User: The target is a bacterial bifunctional deaminase-reductase C-terminal domain-containing protein from Actinomycetes, possibly one domain of it: MGRVIVSVALSVDGYTEGPGADMSAMPLDESFNVHNAALIRGAGRLLYGGNTYRQMVGYWPTVPDNPDASDAEQEIARRMADGMPVTVVSDSLTEEDTGPWREQTTIVRRTDDLAAIAALRAEDGDTVVFGSRTLWSRLLAEGLVDQLVLMIGPKLVAGDTPAFSGVPATGLTLIDVTRHTDSPAVVLRYQVGEP

The starting minibinder is: SDDDEDREEFRRLYRKMQQEPLRPEEYVRLWELIRRLLRRLAADGDDGEEYRRLREVAKLVARYFRQRSMPNADDDDDD

Predicted structure:
């Protein structure tokens, strides 16, 4: 049985972006890449919303040729280039939009999304969800998230929309607390559900 | 020329980024333009001021994509 794991990078005050959806306000350092590489190393597949997918397929295939990318970024890019399975929930994404990930991508329409994700939980291998907020909020509300992983950076950003706005009150059980060496970020791992 | 059009669009998006956060599709477009311009300059053996500036802008834009495990406000896949 595979778990559905939602991974969110947060400010201390619970935002993923600053005012006006300013992603550059977020306090993320190289430990963010190291953390994400470790999650992807353990994953059987990734799950994205359509807009996040379009951004990722525009970026990660370019990374092997980027001399400024870190070792962690190169590890992520290699895993993707080696055919990491990707599921994308989108009503508008076409097969043509999948570009270099065509052979590894499964497109799921929103009408079928909950059934498809429930089926992924029944299969072996974990599914890691990185974005977007619309997708993880829906999954949390429908009881389809097994673990929530929070990487919290040392900043108050006072954004417009909290990362978990619209999610019902949800009990969590602490599994793990980790700090990466020489980073001010803290990683919290929770099982979703009451203790 | 295609190169001139790419340079003009790059300047517009880069100036916009310095004034306000870009929309997600604009970051993808800016990244694509930077890559095309760097590729052309490298093919010509040009490592001058424009090449170095584009490398620095590329580093800034790449940080946006490293942050992509986070949502953006413009996720339009919801009907």

Where do they meet?

Expert: The binder's second and third helices lie against the target's Gln55, Tyr59 and Thr62. The third continues toward the target's Met23, Leu28 and Phe130, followed by an acidic tail. All structures and outcomes here are computed predictions, with no binding measurements behind them. Substitutions are made in the binder, on the best design so far, called the template.

User: What comes of tyrosine in place of Phe65, glutamate in place of Gln67 and asparagine in place of Asp75?

Expert: This variant is far inferior by the score. The original residues meet the target's Tyr59, Leu28 and Ser132, respectively. The variant has no reliable placement, so the cause is unclear.

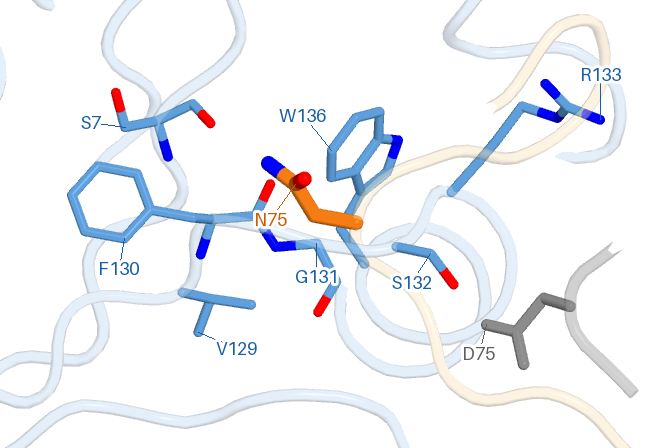
Asparagine in place of Asp75, overlaid on the template's pose near the target's Ser132, with the old side chain gray, the new orange and target residues blue. The close-ups each come from a single predicted structure, whose polar contacts are dashed; a bond that most other predictions lack is treated as absent in the text.

User: And glutamate in place of Ala62, with asparagine in place of Asp76?

Expert: Together they are predicted to weaken binding greatly. The pose becomes uncertain. Asp76 only grazes the target, while Ala62 rests on the target's Tyr59, where a larger, charged group may fit poorly.

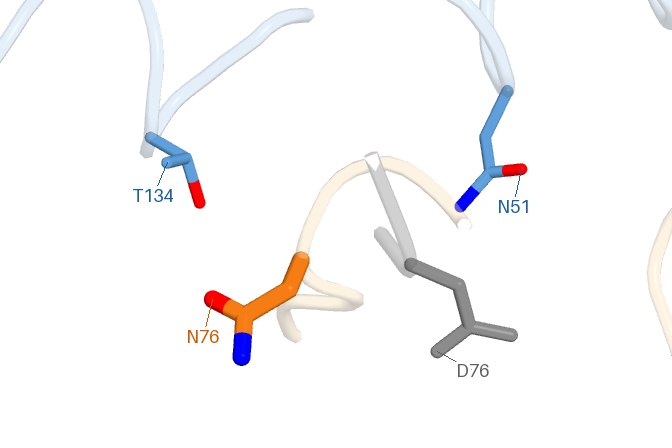
Asparagine in place of Asp76, with the target's Asn51 and Thr134.

User: What about tyrosine in place of Arg66, asparagine in place of Arg68 and alanine in place of Pro71?

Expert: The result is inferior by the score. The binder's arginines supply a salt bridge to the target's Glu73 and a hydrogen bond to its Gln55, and the proline lies against its Trp136. No trustworthy pose shows which change matters.

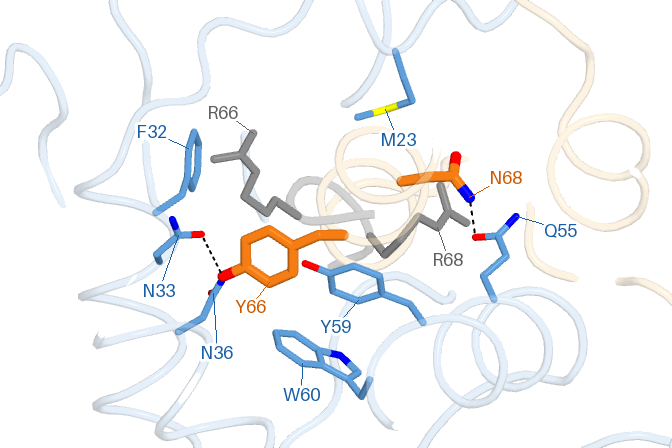
Tyrosine in place of Arg66 and asparagine in place of Arg68, near the target's Asn33 and Gln55.

User: Threonine in place of Pro24, glutamine in place of Trp31 and leucine in place of Asp76?

Expert: Binding is predicted to weaken sharply. The binder's Pro24 rests on the target's Gln55, and Trp31 covers its Tyr59 while hydrogen-bonding to its Thr62. Losing that broad ring could be costly, but the variant's placement is unresolved.

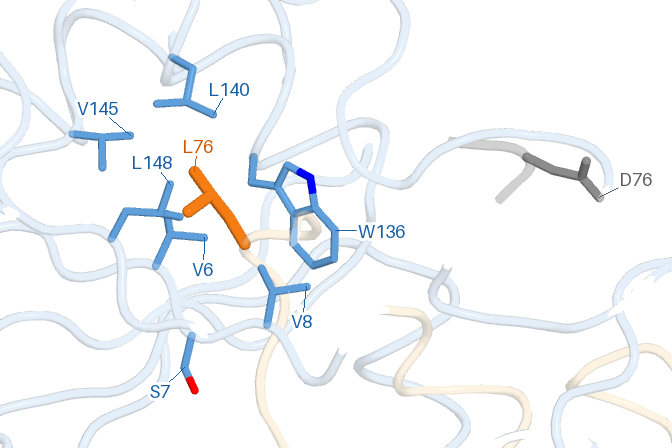
Leucine in place of Asp76, overlaid on the template's pose near the target's Val8 and Trp136.

User: How does lysine in place of Asp78 fare?

Expert: It is about level by the score. Either tail residue merely brushes the target's Arg110, which may explain why reversing the charge matters little.

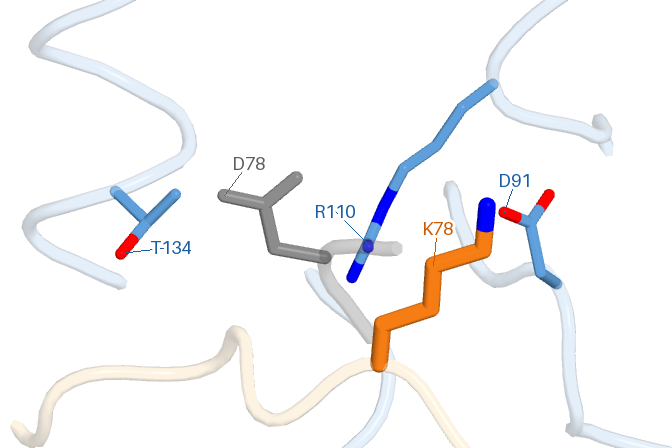
Lysine in place of Asp78, with the target's Asp91, Arg110 and Thr134.

User: Aspartate in place of Pro24, alone?

Expert: That is predicted to weaken binding. The proline's ring, in the second helix, sits against the target's Gln55. A charged group may suit this spot less, though there is no dependable pose to check.

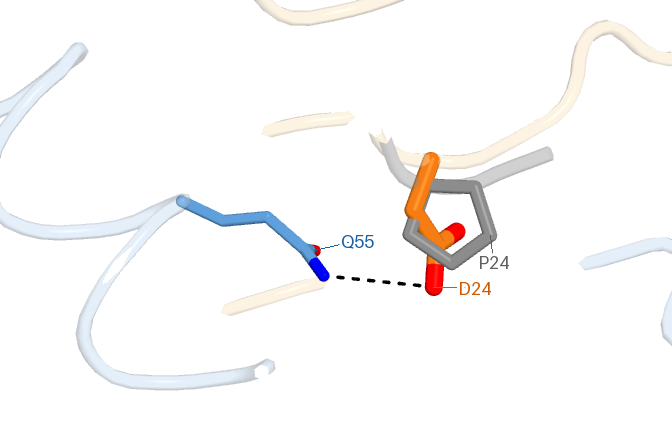
Aspartate in place of Pro24, beside the target's Gln55.

User: Phenylalanine in place of Arg55?

Expert: By the score, it is far inferior. The binder's Arg55, in the third helix, forms a salt bridge with the target's Asp68, which an uncharged ring cannot do. The variant finds no convincing pose, suggesting that this pair helps anchor the helix.

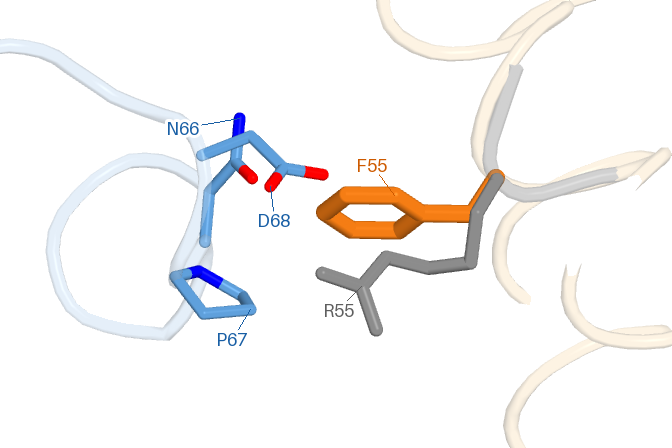
Phenylalanine in place of Arg55, overlaid on the template's pose near the target's Asp68.

User: What about threonine in place of Ser69 and glycine in place of Met70?

Expert: Predicted binding hardly changes. The serine's contact with the target's Phe130 disappears, as do the methionine's with its Ala9, Met26 and Leu28. These apparently contribute little in this template.

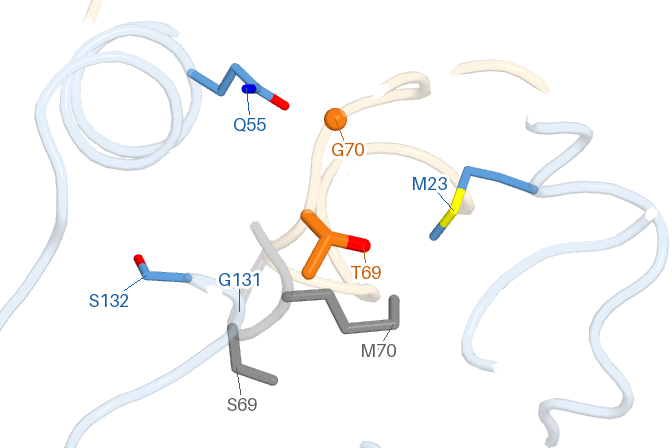
Threonine in place of Ser69 and glycine in place of Met70, with the old binder overlaid on the new pose near the target's Met23 and Ser132.

User: Alanine in place of Arg66, with methionine in place of Gln67?

Expert: The variant is comparable by the score. The salt bridge to the target's Glu73 goes, while the methionine keeps the contact with its Leu28 and adds its Met23. Loss and gain may cancel.

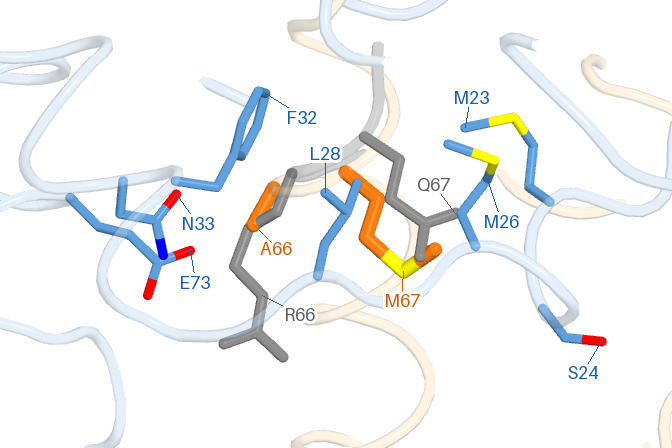
Alanine in place of Arg66 and methionine in place of Gln67, near the target's Met23, Leu28 and Glu73.

User: Isoleucine in place of Ala62 and tyrosine in place of Ser69?

Expert: A large weakening of binding is predicted. Both enlarge small residues, which lie against the target's Tyr59 and Phe130, respectively. Crowding is plausible, but the pose is too uncertain to confirm it.

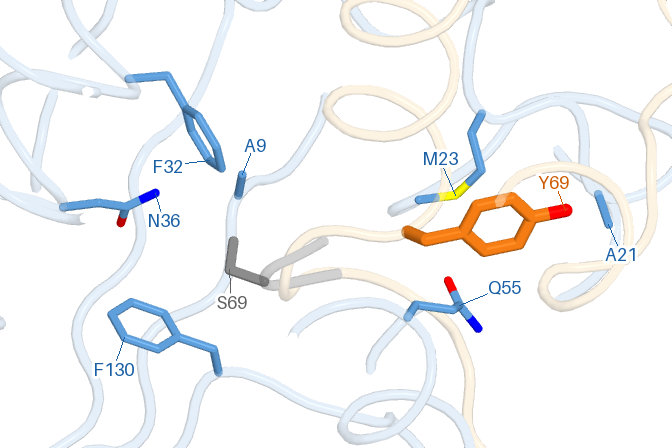
Tyrosine in place of Ser69, overlaid on the template's pose near the target's Phe32 and Phe130.

User: Histidine in place of both Asp75 and Asp79?

Expert: Binding is predicted to stay much the same. The binder's position 75 trades a hydrogen bond to the target's Ser132 for a backbone one to its Asn51. Position 79 sheds a like-charge approach to the target's Asp91, without evident benefit. The starting design remains the template.

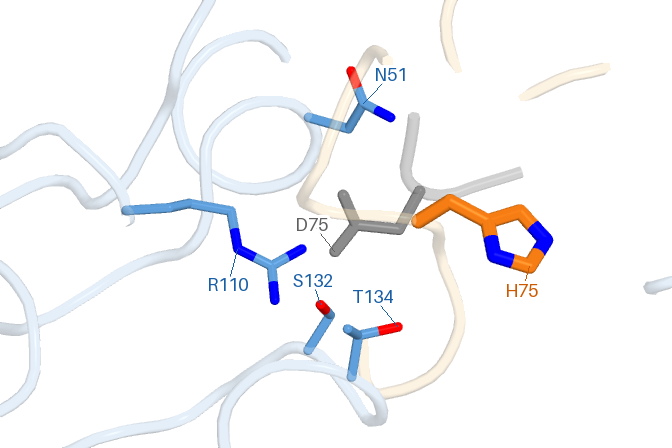
Histidine in place of Asp75, near the target's Asn51 and Ser132.

User: Leucine in place of Phe65, with tyrosine in place of Gln67?

Expert: The pair is predicted to strengthen binding and becomes the template. Leucine keeps the packing against the target's Gln55 and Tyr59. Where glutamine met only the target's Leu28, tyrosine also reaches its Met23 and Met26 and hydrogen-bonds to its Thr16 backbone. A ring with a polar tip seems suited to this greasy patch, though neither substitution is tested alone.

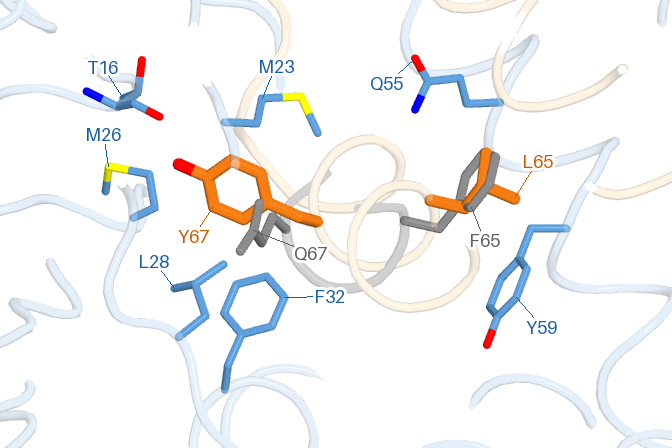
Leucine in place of Phe65 and tyrosine in place of Gln67, with the target's Thr16, Met23, Leu28 and Tyr59.

User: Glycine in place of Pro71?

Expert: This variant is far superior by the score and is carried forward. In the template, the proline no longer holds a lasting contact, and glycine only skims the target's Ala9 and Phe130. However, the binder's Ser69 gains a backbone hydrogen bond to the target's Tyr48, and the binder's Ala73 meets the target's Met23. Removing the rigid ring probably lets the helix end settle differently.

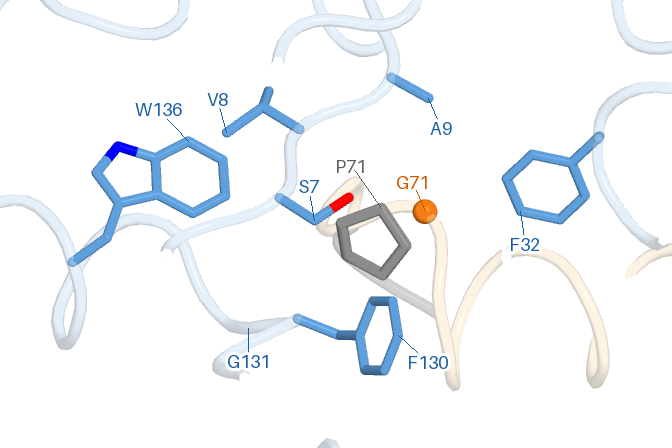
Glycine in place of Pro71, near the target's Ala9, Phe32 and Phe130.

User: Glutamate in place of Asp78?

Expert: The score is essentially unchanged, so the template stays. The longer acid avoids the aspartate's closeness to the target's Asp91, but only grazes its Ser90 and Ser92, and some neighboring contacts lapse.

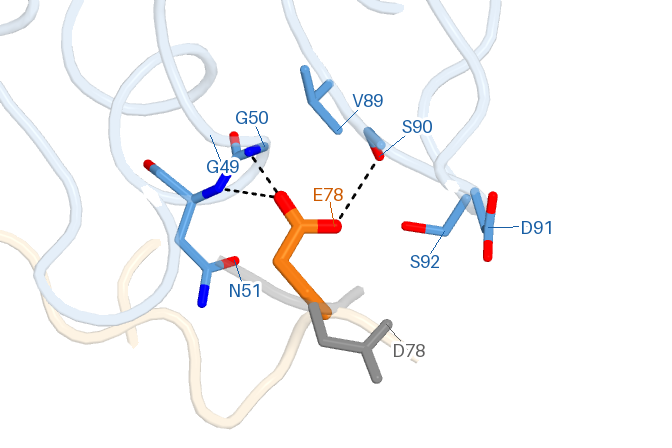
Glutamate in place of Asp78, with the target's Ser90, Asp91 and Ser92.

User: Histidine in place of Arg35, with methionine in place of Tyr67?

Expert: These are predicted to weaken binding considerably. Histidine scarcely reaches the target's Thr62, where arginine packed. Methionine retains the target's Met23, Met26 and Leu28 but loses its Phe32 and the hydrogen bond to its Thr16. Either loss could be responsible.

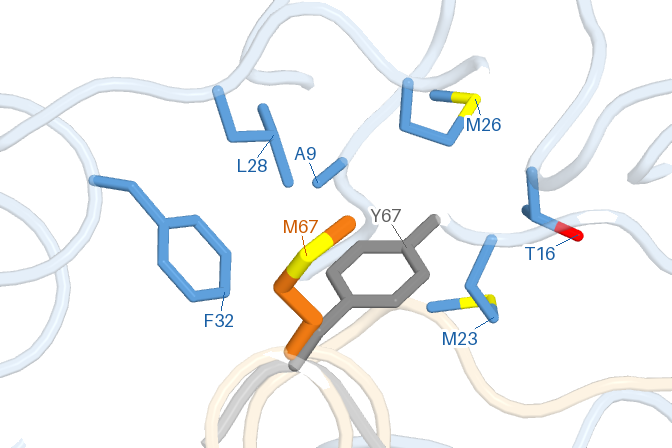
Methionine in place of Tyr67, with the target's Thr16, Met26 and Phe32.

User: Methionine in place of both Ala62 and Leu65, plus isoleucine in place of Tyr64?

Expert: That combination is inferior by the score. The binder's Met62 adds contacts with the target's Asn66 and Asp68, but Met65 loses the target's Gln55 and Ile64 largely withdraws from its Met23. The lost packing may outweigh the gain.

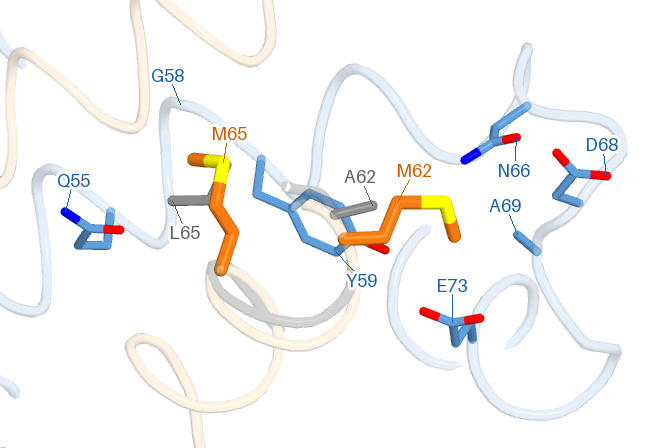
Methionine in place of Ala62 and Leu65, near the target's Gln55, Tyr59 and Asp68.

User: Leucine in place of Tyr64, with threonine in place of Ser69?

Expert: Stronger binding is predicted, and both enter the template. Leucine keeps the target's Met23 and adds its Ser24. Threonine loses serine's backbone bond to the target's Tyr48, but retains the hydrogen bond to its Trp60 and packs against its Gln55 as well as Met56. Either modest packing gain might help.

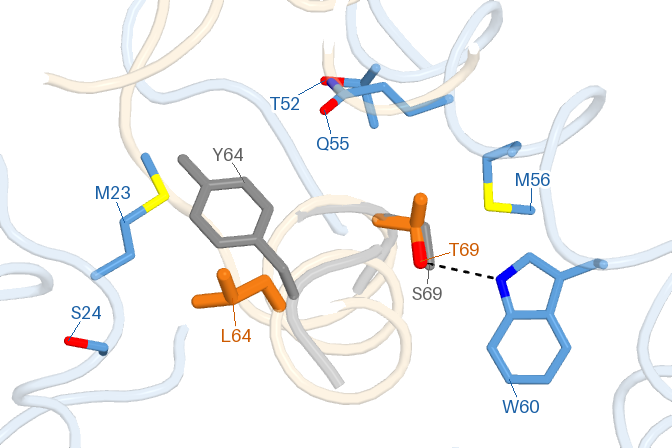
Leucine in place of Tyr64 and threonine in place of Ser69, near the target's Met23, Gln55 and Trp60.

User: Leucine in place of Met70, arginine in place of Asn72 and proline in place of Asp74?

Expert: The variant is superior by the score and becomes the template. Leucine occupies methionine's largely hydrophobic pocket by the target's Ile40, Trp60 and Phe130, gaining its Phe32 and losing its Ile76. Arginine turns a marginal position into a salt bridge with the target's Glu17. Proline removes a negative charge near that glutamate and trades a salt bridge with the target's Arg133 for a backbone hydrogen bond. Better charge matching may contribute, but the three effects cannot be separated.

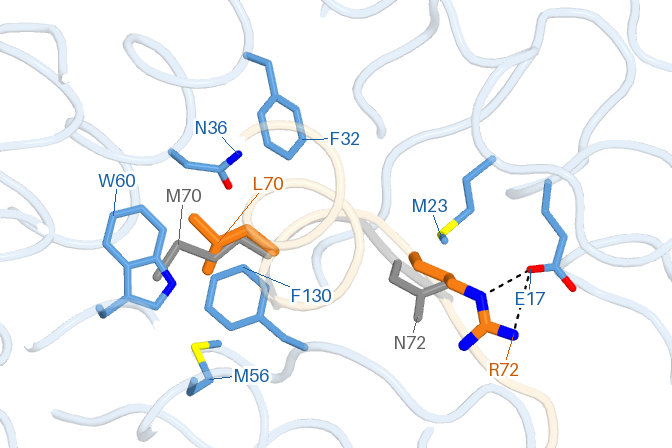
Leucine in place of Met70 and arginine in place of Asn72, with the target's Glu17, Phe32 and Trp60.

User: Which design is best overall?

Expert: That last variant, far superior to the start by the score, with a confidently modelled interface: SDDDEDREEFRRLYRKMQQEPLRPEEYVRLWELIRRLLRRLAADGDDGEEYRRLREVAKLVARLLRYRTLGRAPDDDDD

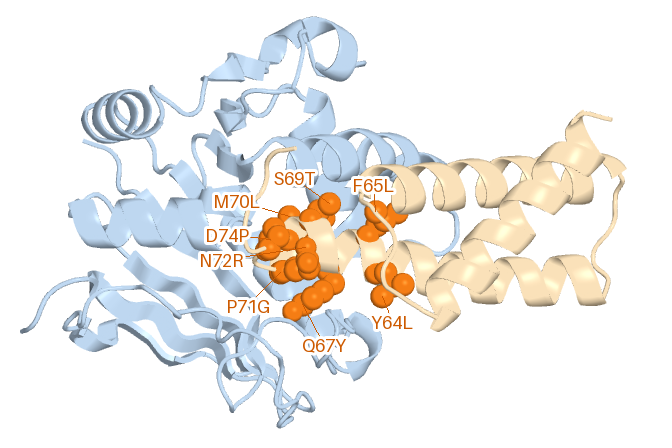
The final complex, target pale blue and binder pale orange, with side chains that differ from the start as orange spheres.

User: What does this target want from a binder?

Expert: The clearest evidence comes from single substitutions: the predictions favor glycine over proline at binder position 71, Arg55 opposite the target's Asp68, and proline over aspartate at binder position 24.

Combined substitutions suggest the rest. The predictions favor leucines at binder positions 64, 65 and 70 against the target's Met23, Tyr59 and Phe130, respectively. They also favor the binder's Tyr67 reaching the target's Thr16 backbone, Thr69 hydrogen-bonding to its Trp60, and Arg72 with an uncharged Pro74 near its Glu17.

Replacing the binder's Trp31 or Arg35, both beside the target's Thr62, or enlarging the binder's Ala62 looks best avoided, though each occurs only alongside other changes. Charge changes at the tail's tip make little predicted difference.